The starting design is a lysine-rich, 78-residue minibinder with two helices, and modelling finds no settled way for it to sit on its target, a coenzyme Q-binding protein COQ10 START domain-containing protein from Solirubrobacterales. All structures and binding outcomes here are computed, not measured.

Target: MSTMAEHSEVLDAEPGRCFDAVAAFDTYPEWMPAFRAVQVLERDAEGRGVLVEFRIDAKLREVRYVLRHHLDAPRRISWDYVEGDAKDVDGEWRFEDAGEGRTRVTYSVAFDVGGFVPASVKRALAEQAVRSSLAALARRVGAA

Starting design: MKKKLTKKEKKKEKKKEFLRKVIEIIKQFLKIAKEFIKEIKKTKNEKNRKNLFEWFKIIYGMFADEISHEYKEYKKSQ

Folding the sequences together gives this model.
Amino acid sequence: MSTMAEHSEVLDAEPGRCFDAVAAFDTYPEWMPAFRAVQVLERDAEGRGVLVEFRIDAKLREVRYVLRHHLDAPRRISWDYVEGDAKDVDGEWRFEDAGEGRTRVTYSVAFDVGGFVPASVKRALAEQAVRSSLAALARRVGAA
Amino acid sequence: MKKKLTKKEKKKEKKKEFLRKVIEIIKQFLKIAKEFIKEIKKTKNEKNRKNLFEWFKIIYGMFADEISHEYKEYKKSQ
Repeated sequence: MSTMAEHSEVLDAEPGRCFDAVAAFDTYPEWMPAFRAVQVLERDAEGRGVLVEFRIDAKLREVRYVLRHHLDAPRRISWDYVEGDAKDVDGEWRFEDAGEGRTRVTYSVAFDVGGFVPASVKRALAEQAVRSSLAALARRVGAA
Repeated sequence: MKKKLTKKEKKKEKKKEFLRKVIEIIKQFLKIAKEFIKEIKKTKNEKNRKNLFEWFKIIYGMFADEISHEYKEYKKSQ
């Protein structure tokens, strides 16, 4: 998608801890900006959320969508878009060992919100999302 | 060998870090706001221009919430 935004940052936590924090979807209202509610609809055999409904506070309205996750612990979290208020939400998290108990976390996302929305606006939404989410993760795993 | 900081110096350093984070958030918002202004100027259809203004307000709100969150975290660290 031409509107994909991506950001990487080295965090002071091991890959497994970064992965576990991101995969704990139902905790997002506690620490991830803009998440109003998260409901885990299906879990895998390890108890991890796979099919997950997200409700986002977008100020003038609530945005709802459902993602089916593909979990490759501790290296990667990706998903397929199932349904929701957007046309598509595409992206992934990658967690690469950076040595000394640290992780290079890469997050990429694109939003297709439908209707008339220029590519520059879609990119701006994605840029804000990747930056704010990585900052939140850094605080979450740094505190742990 | 690291220099030990007094309690007063530690509070000053936490305030500097908070302000650095806020300044960075503002810089990112201004970058995006410039792109919105360009798109609004290019958009002649009134319905589409109104839609762009609505999205600008949403983005503004998201950045305002991010700053508010940083302030709350800073206050917790007192």

Each mutant is made from the best design so far, called the baseline, and compared with it. Mutated positions always belong to the binder.

## Mutant 1

Mutating E to K at position 66 should leave binding about the same. The charge on the second helix reverses, but neither version docks reliably, so the baseline stays.

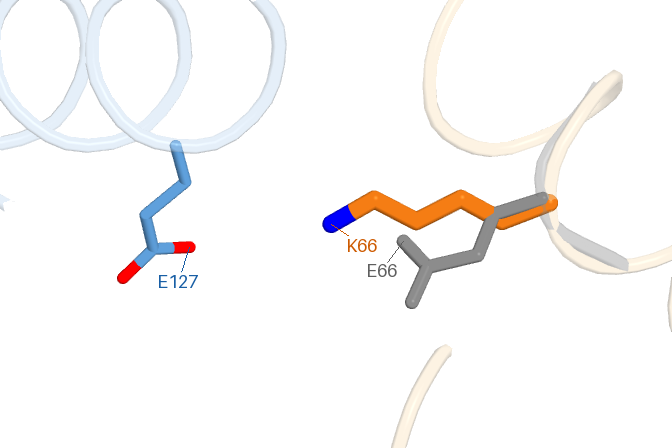
E to K at position 66 near target E127, with the old binder overlaid on the new pose, the old side chain gray, the new one orange and target residues blue. Only one of the repeated predictions is pictured each time, with dashes for its possible hydrogen bonds; the text counts only contacts that most of the models share.

## Mutant 2

The mutant with F to K at position 36 and F to Y at position 63 looks like a worse binder in the model. Both sites become more polar, but there is no dependable pose to explain the decline. Both mutations are dropped.

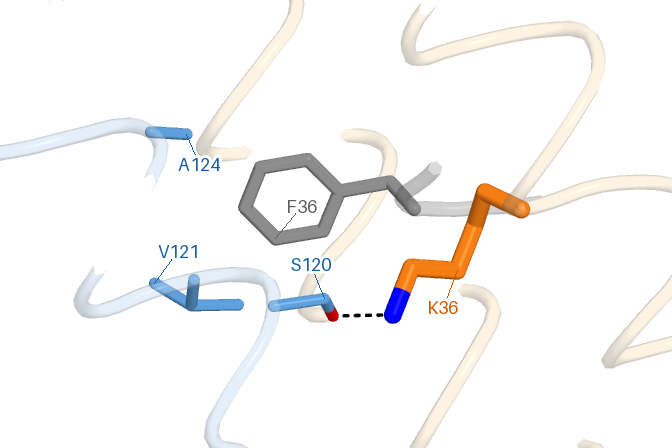
F to K at position 36, with target S120, V121 and A124.

## Mutant 3

I'd call W to Q at position 55 with H to D at position 69 a predicted loser. Rings give way to polar groups, again without a trustworthy interface to inspect. Neither is kept.

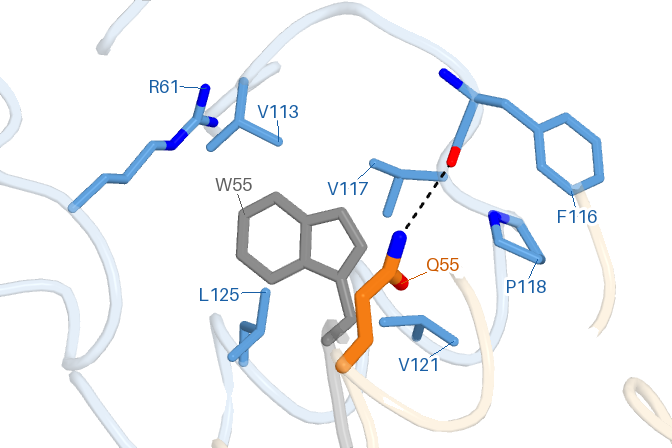
W to Q at position 55, with target residues including V113, V117 and L125.

## Mutant 4

Adding N to F at position 51 and I to F at position 59 should make little difference to binding. The extra aromatic surface does not settle the pose, and the baseline stands.

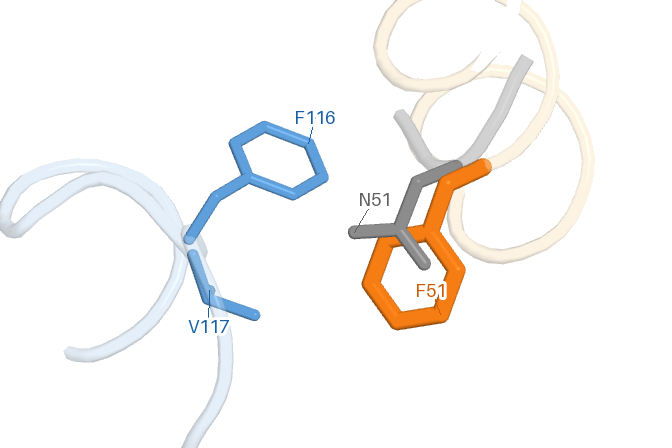
N to F at position 51, with target F116 and V117.

## Mutant 5

With Q to N at position 28 and H to F at position 69, predicted binding looks neither better nor worse. Placement remains uncertain, and the pair is set aside.

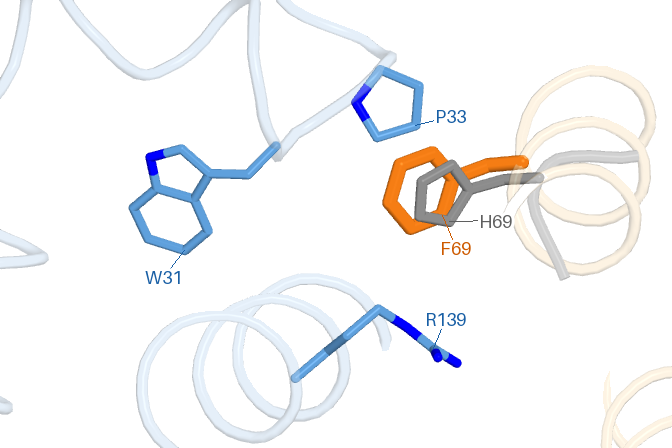
H to F at position 69, with target W31, P33 and R139.

## Mutant 6

I'd call E to V at position 35 a predicted winner. A defined pose emerges, with V35 on the first helix resting against target S120. A small nonpolar side chain probably lies against this target helix more easily than glutamate, whose charge is costly to bury. This becomes the baseline.

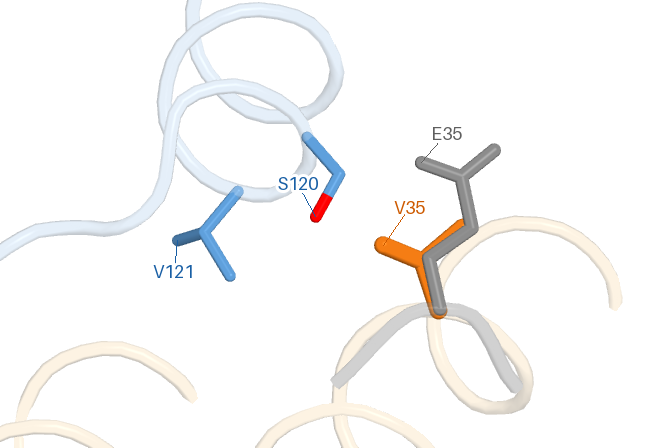
E to V at position 35, with target S120 and V121.

## Mutant 7

Adding K to E at position 12 and H to F at position 69 should tighten binding. Position 12 makes no lasting contact either way. H69 only grazes target R139, whereas F69 nestles against target W31, P33 and R139, a good setting for a nonpolar ring. Contacts with target L125 and F116 are lost elsewhere.

F69 brought no gain in mutant 5, so it may help only once the binder is docked, though E12 could also contribute. Both are kept.

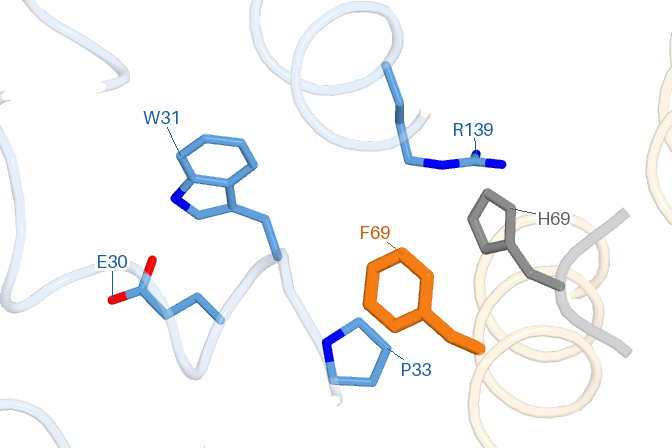
H to F at position 69, with target E30, W31, P33 and R139.

## Mutant 8

The mutant with W to L at position 55 and F to W at position 69 looks level with the baseline in predicted binding. L55 keeps target V117 but gives up V113 and L125. The larger W69 gains target E30 and M32 while leaving R139. These changes may offset each other, and neither is adopted.

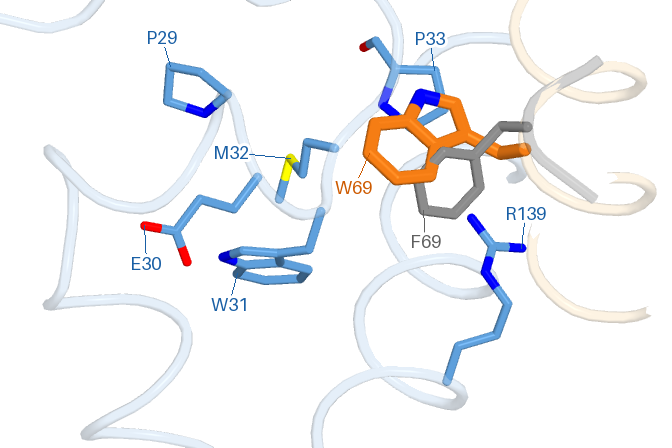
F to W at position 69, with target residues including W31, M32 and P33.

## Mutant 9

I'd call V to S at position 35 with E to D at position 66 a heavy predicted loser. The defined pose disappears, along with V35's packing on target S120 and V121 and E66's hydrogen bond to target Q128. Serine offers less nonpolar surface and aspartate less reach, so either could be responsible. Both are discarded.

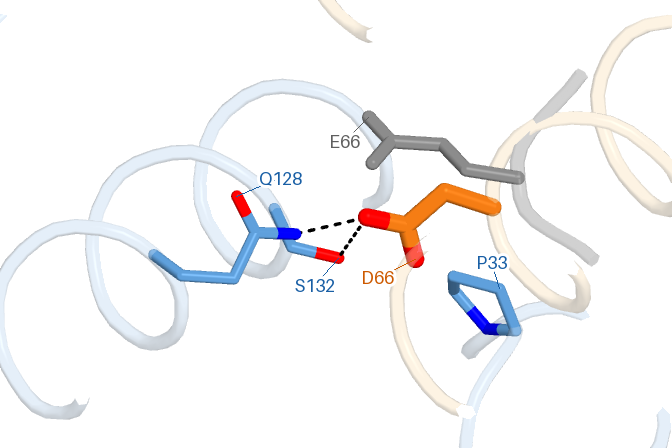
E to D at position 66, with target P33, Q128 and S132.

## Mutant 10

Introducing K to R at position 21 and I to A at position 58 should strengthen binding. R21 approaches target R139, a like-charge pairing that does not explain a gain. Position 58 shifts from target A58 to target K59 and L60, while the binder's M62 takes over target A58. The smaller alanine may let this loop settle differently. Both carry forward.

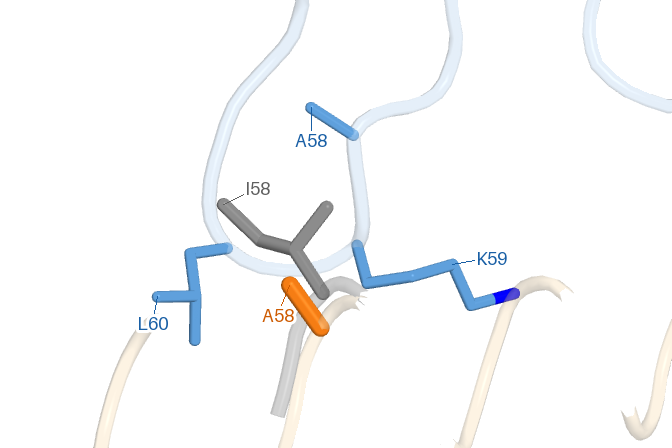
I to A at position 58, with target A58, K59 and L60.

## Mutant 11

With I to P at position 32 and L to V at position 52, the model suggests a far worse binder. I32 lies against target Q128, but P32 merely brushes A124, and proline tends to disrupt helices. The shorter V52 keeps target P118 but loses F116. Other contacts on both helices also go, and the pair is rejected.

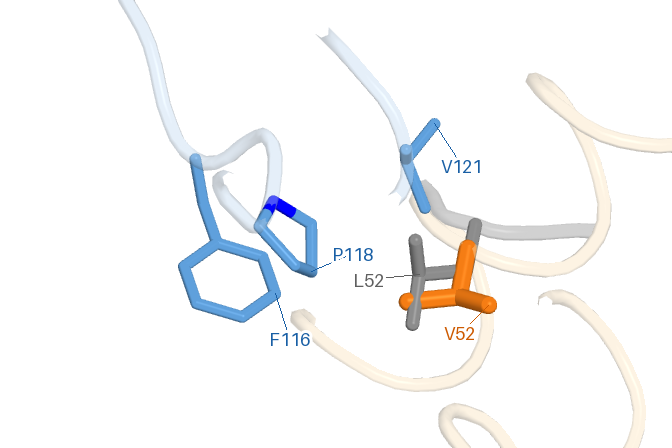
L to V at position 52, with target F116, P118 and V121.

## Mutant 12

I'd call I to W at position 32 with E to R at position 66 another large predicted loss. W32 trades target Q128 for A124 and a hydrogen bond to the S120 backbone, while the binder's V35 and E39 lose target V121, perhaps displaced by its bulk. R66 still hydrogen-bonds to target Q128 but forfeits glutamate's salt bridge with R131. The baseline stays.

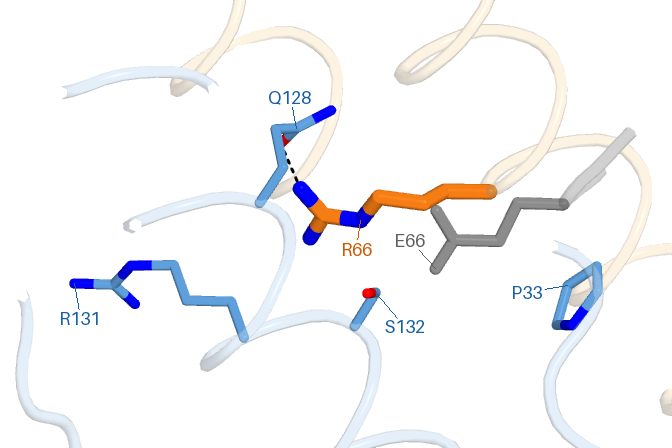
E to R at position 66, with target Q128, R131 and S132.

## Mutant 13

Adding K to L at position 14, N to D at position 48 and E to L at position 54 should leave binding much as it is. Position 14 stays clear of the target, while positions 48 and 54 keep their respective partners, target F116 and L60. None is retained.

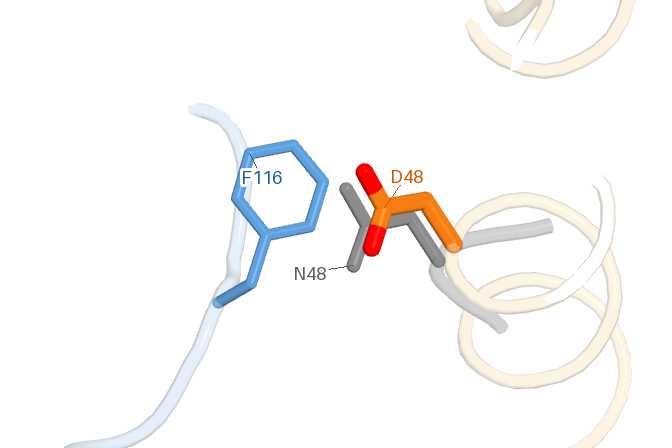
N to D at position 48, with target F116.

## Mutant 14

The mutant with I to V at position 32, F to I at position 36 and F to L at position 63 looks like a better binder in the model. V32 adds target A124 and L125 to its contact with Q128, and I36 keeps target V121. L63 withdraws from target Q128, which the binder's F29 now touches. Smaller side chains plausibly let the helices fit more snugly. All three join the baseline.

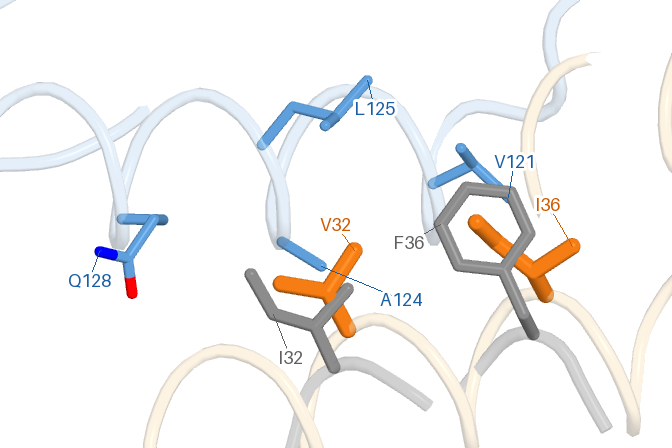
I to V at position 32 and F to I at position 36, with target V121, A124, L125 and Q128.

## Mutant 15

I'd call E to L at position 39 with N to H at position 51 a predicted loser by a wide margin. L39 keeps target P118 but loses V121 and the hydrogen bond to S120. H51 touches target F116 without asparagine's hydrogen bond to its backbone. Losing these polar links may account for the drop, and both mutations are discarded.

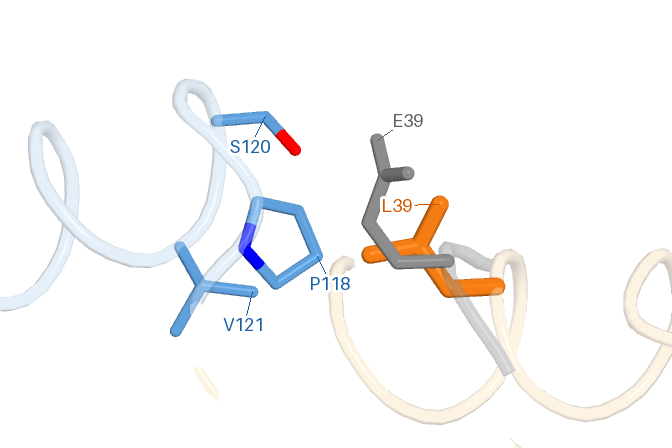
E to L at position 39, with target P118, S120 and V121.

## Mutant 16

Adding E to L at position 54 and I to K at position 59 should make binding tighter. L54 packs against target L60, which glutamate only skims here. The binder's K59 improves on isoleucine's glancing contact with target L125 and hydrogen-bonds to Q128, using both its hydrocarbon stem and its polar tip. L54 appeared without benefit in mutant 13, which hints at lysine's role without isolating it. Both are kept.

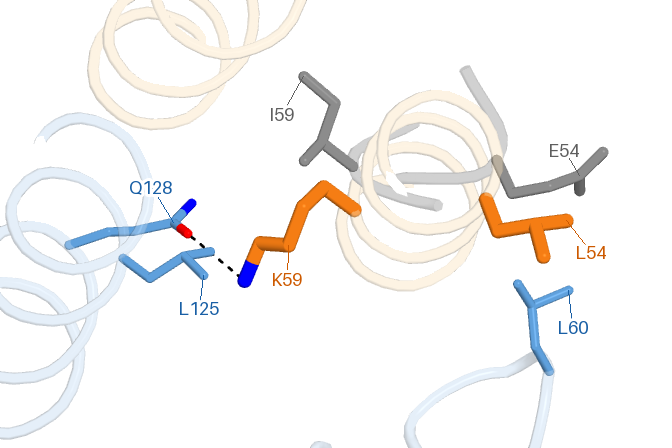
I to K at position 59 and E to L at position 54, with target L60, L125 and Q128.

## Mutant 17

With E to F at position 39, D to M at position 65 and F to W at position 69, predicted binding looks far worse. No reliable pose remains. E39's hydrogen bond to target S120 and D65's salt bridge with target K59 are gone. Since mutant 8 accommodated W69, the lost acids are the likelier causes. The baseline stands.

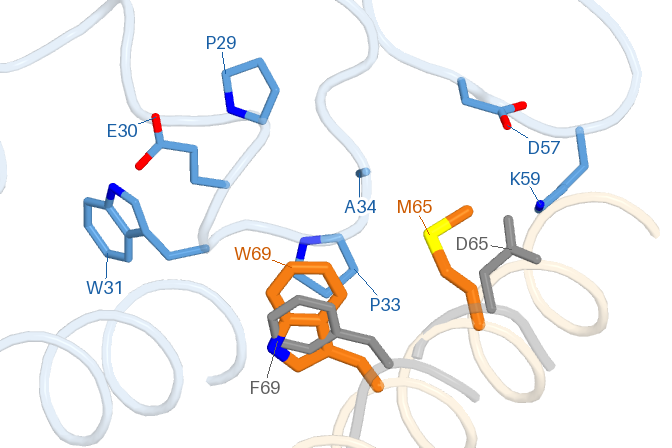
F to W at position 69 and D to M at position 65, with target residues including W31, P33, D57 and K59.

## Mutant 18

I'd call W to L at position 55 with G to L at position 61 a predicted winner. L55 exchanges tryptophan's packing on target V113, V117 and L125 for light touches on V121 and L125. L61 packs against target K59, which glycine scarcely reaches, and leucine also favors a helix. Elsewhere, the binder's R21 gains a hydrogen bond to the target's A135 backbone, while N51 loses its bond to target F116. L61 seems the likelier contributor, as L55 was part of the neutral mutant 8. Both carry forward.

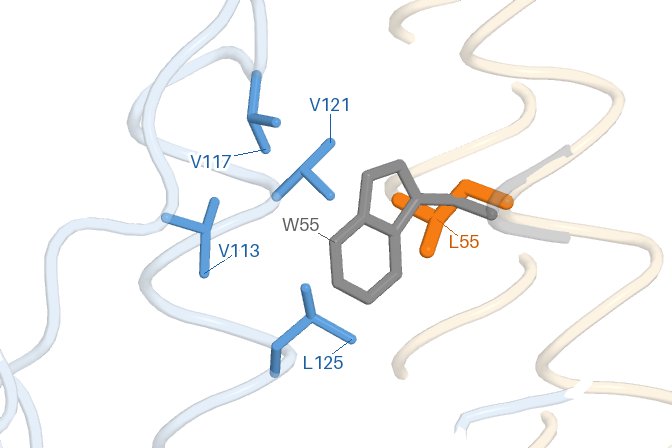
W to L at position 55, with target V113, V117, V121 and L125.

## Mutant 19

Introducing L to A at position 54, K to V at position 59 and F to Q at position 69 should weaken binding greatly. A54 hardly reaches target L60. V59 only brushes target L125 and cannot hydrogen-bond to Q128. Q69 loses the ring's packing on target W31 and P33. Each could contribute, and none is kept.

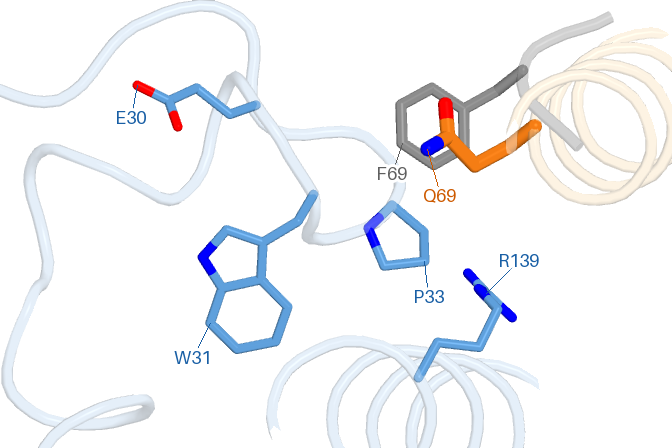
F to Q at position 69, with target E30, W31, P33 and R139.

## What the target wants

The best design is mutant 18, which combines the mutations of mutants 6, 7, 10, 14, 16 and 18. It has a confidently modelled interface and is predicted to bind far better than the start.

Final design: MKKKLTKKEKKEEKKKEFLRRVIEIIKQFLKVAKVIIKEIKKTKNEKNRKNLFLLFKAKYLMLADEISFEYKEYKKSQ

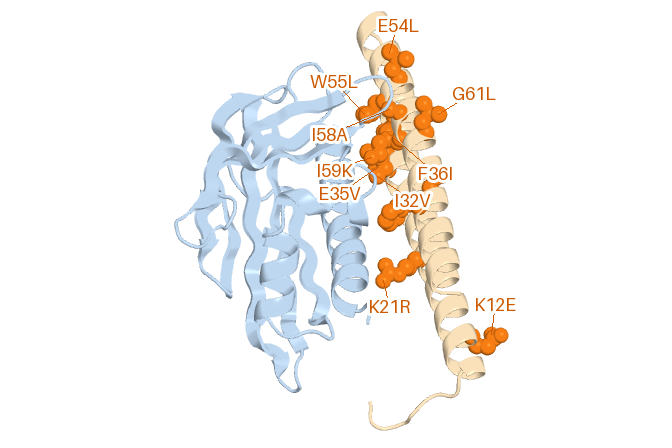
The final complex, with the target pale blue, the binder pale orange and side chains that differ from the start as orange spheres.

On the binder's first helix, the predictions favor compact nonpolar side chains at positions 32, 35 and 36, facing the target helix from S120 to Q128. V35 has the clearest support, having been tested alone. Beside them, E39 supplies a hydrogen bond to target S120.

On the second helix, they favor leucines at positions 52, 54 and 61, against target F116 and P118, L60, and K59 respectively. Alanine suffices at 58, and an aromatic ring at 69 suits target W31 and P33. Polar links complete the interface: binder K59 to target Q128, D65 to target K59, and E70 to target R139.

The predictions disfavor proline or tryptophan at 32, polar residues at 35, nonpolar replacements for E39, shorter side chains at 52 and glutamine at 69. Most of these were tested alongside other mutations, so their individual effects remain inferences.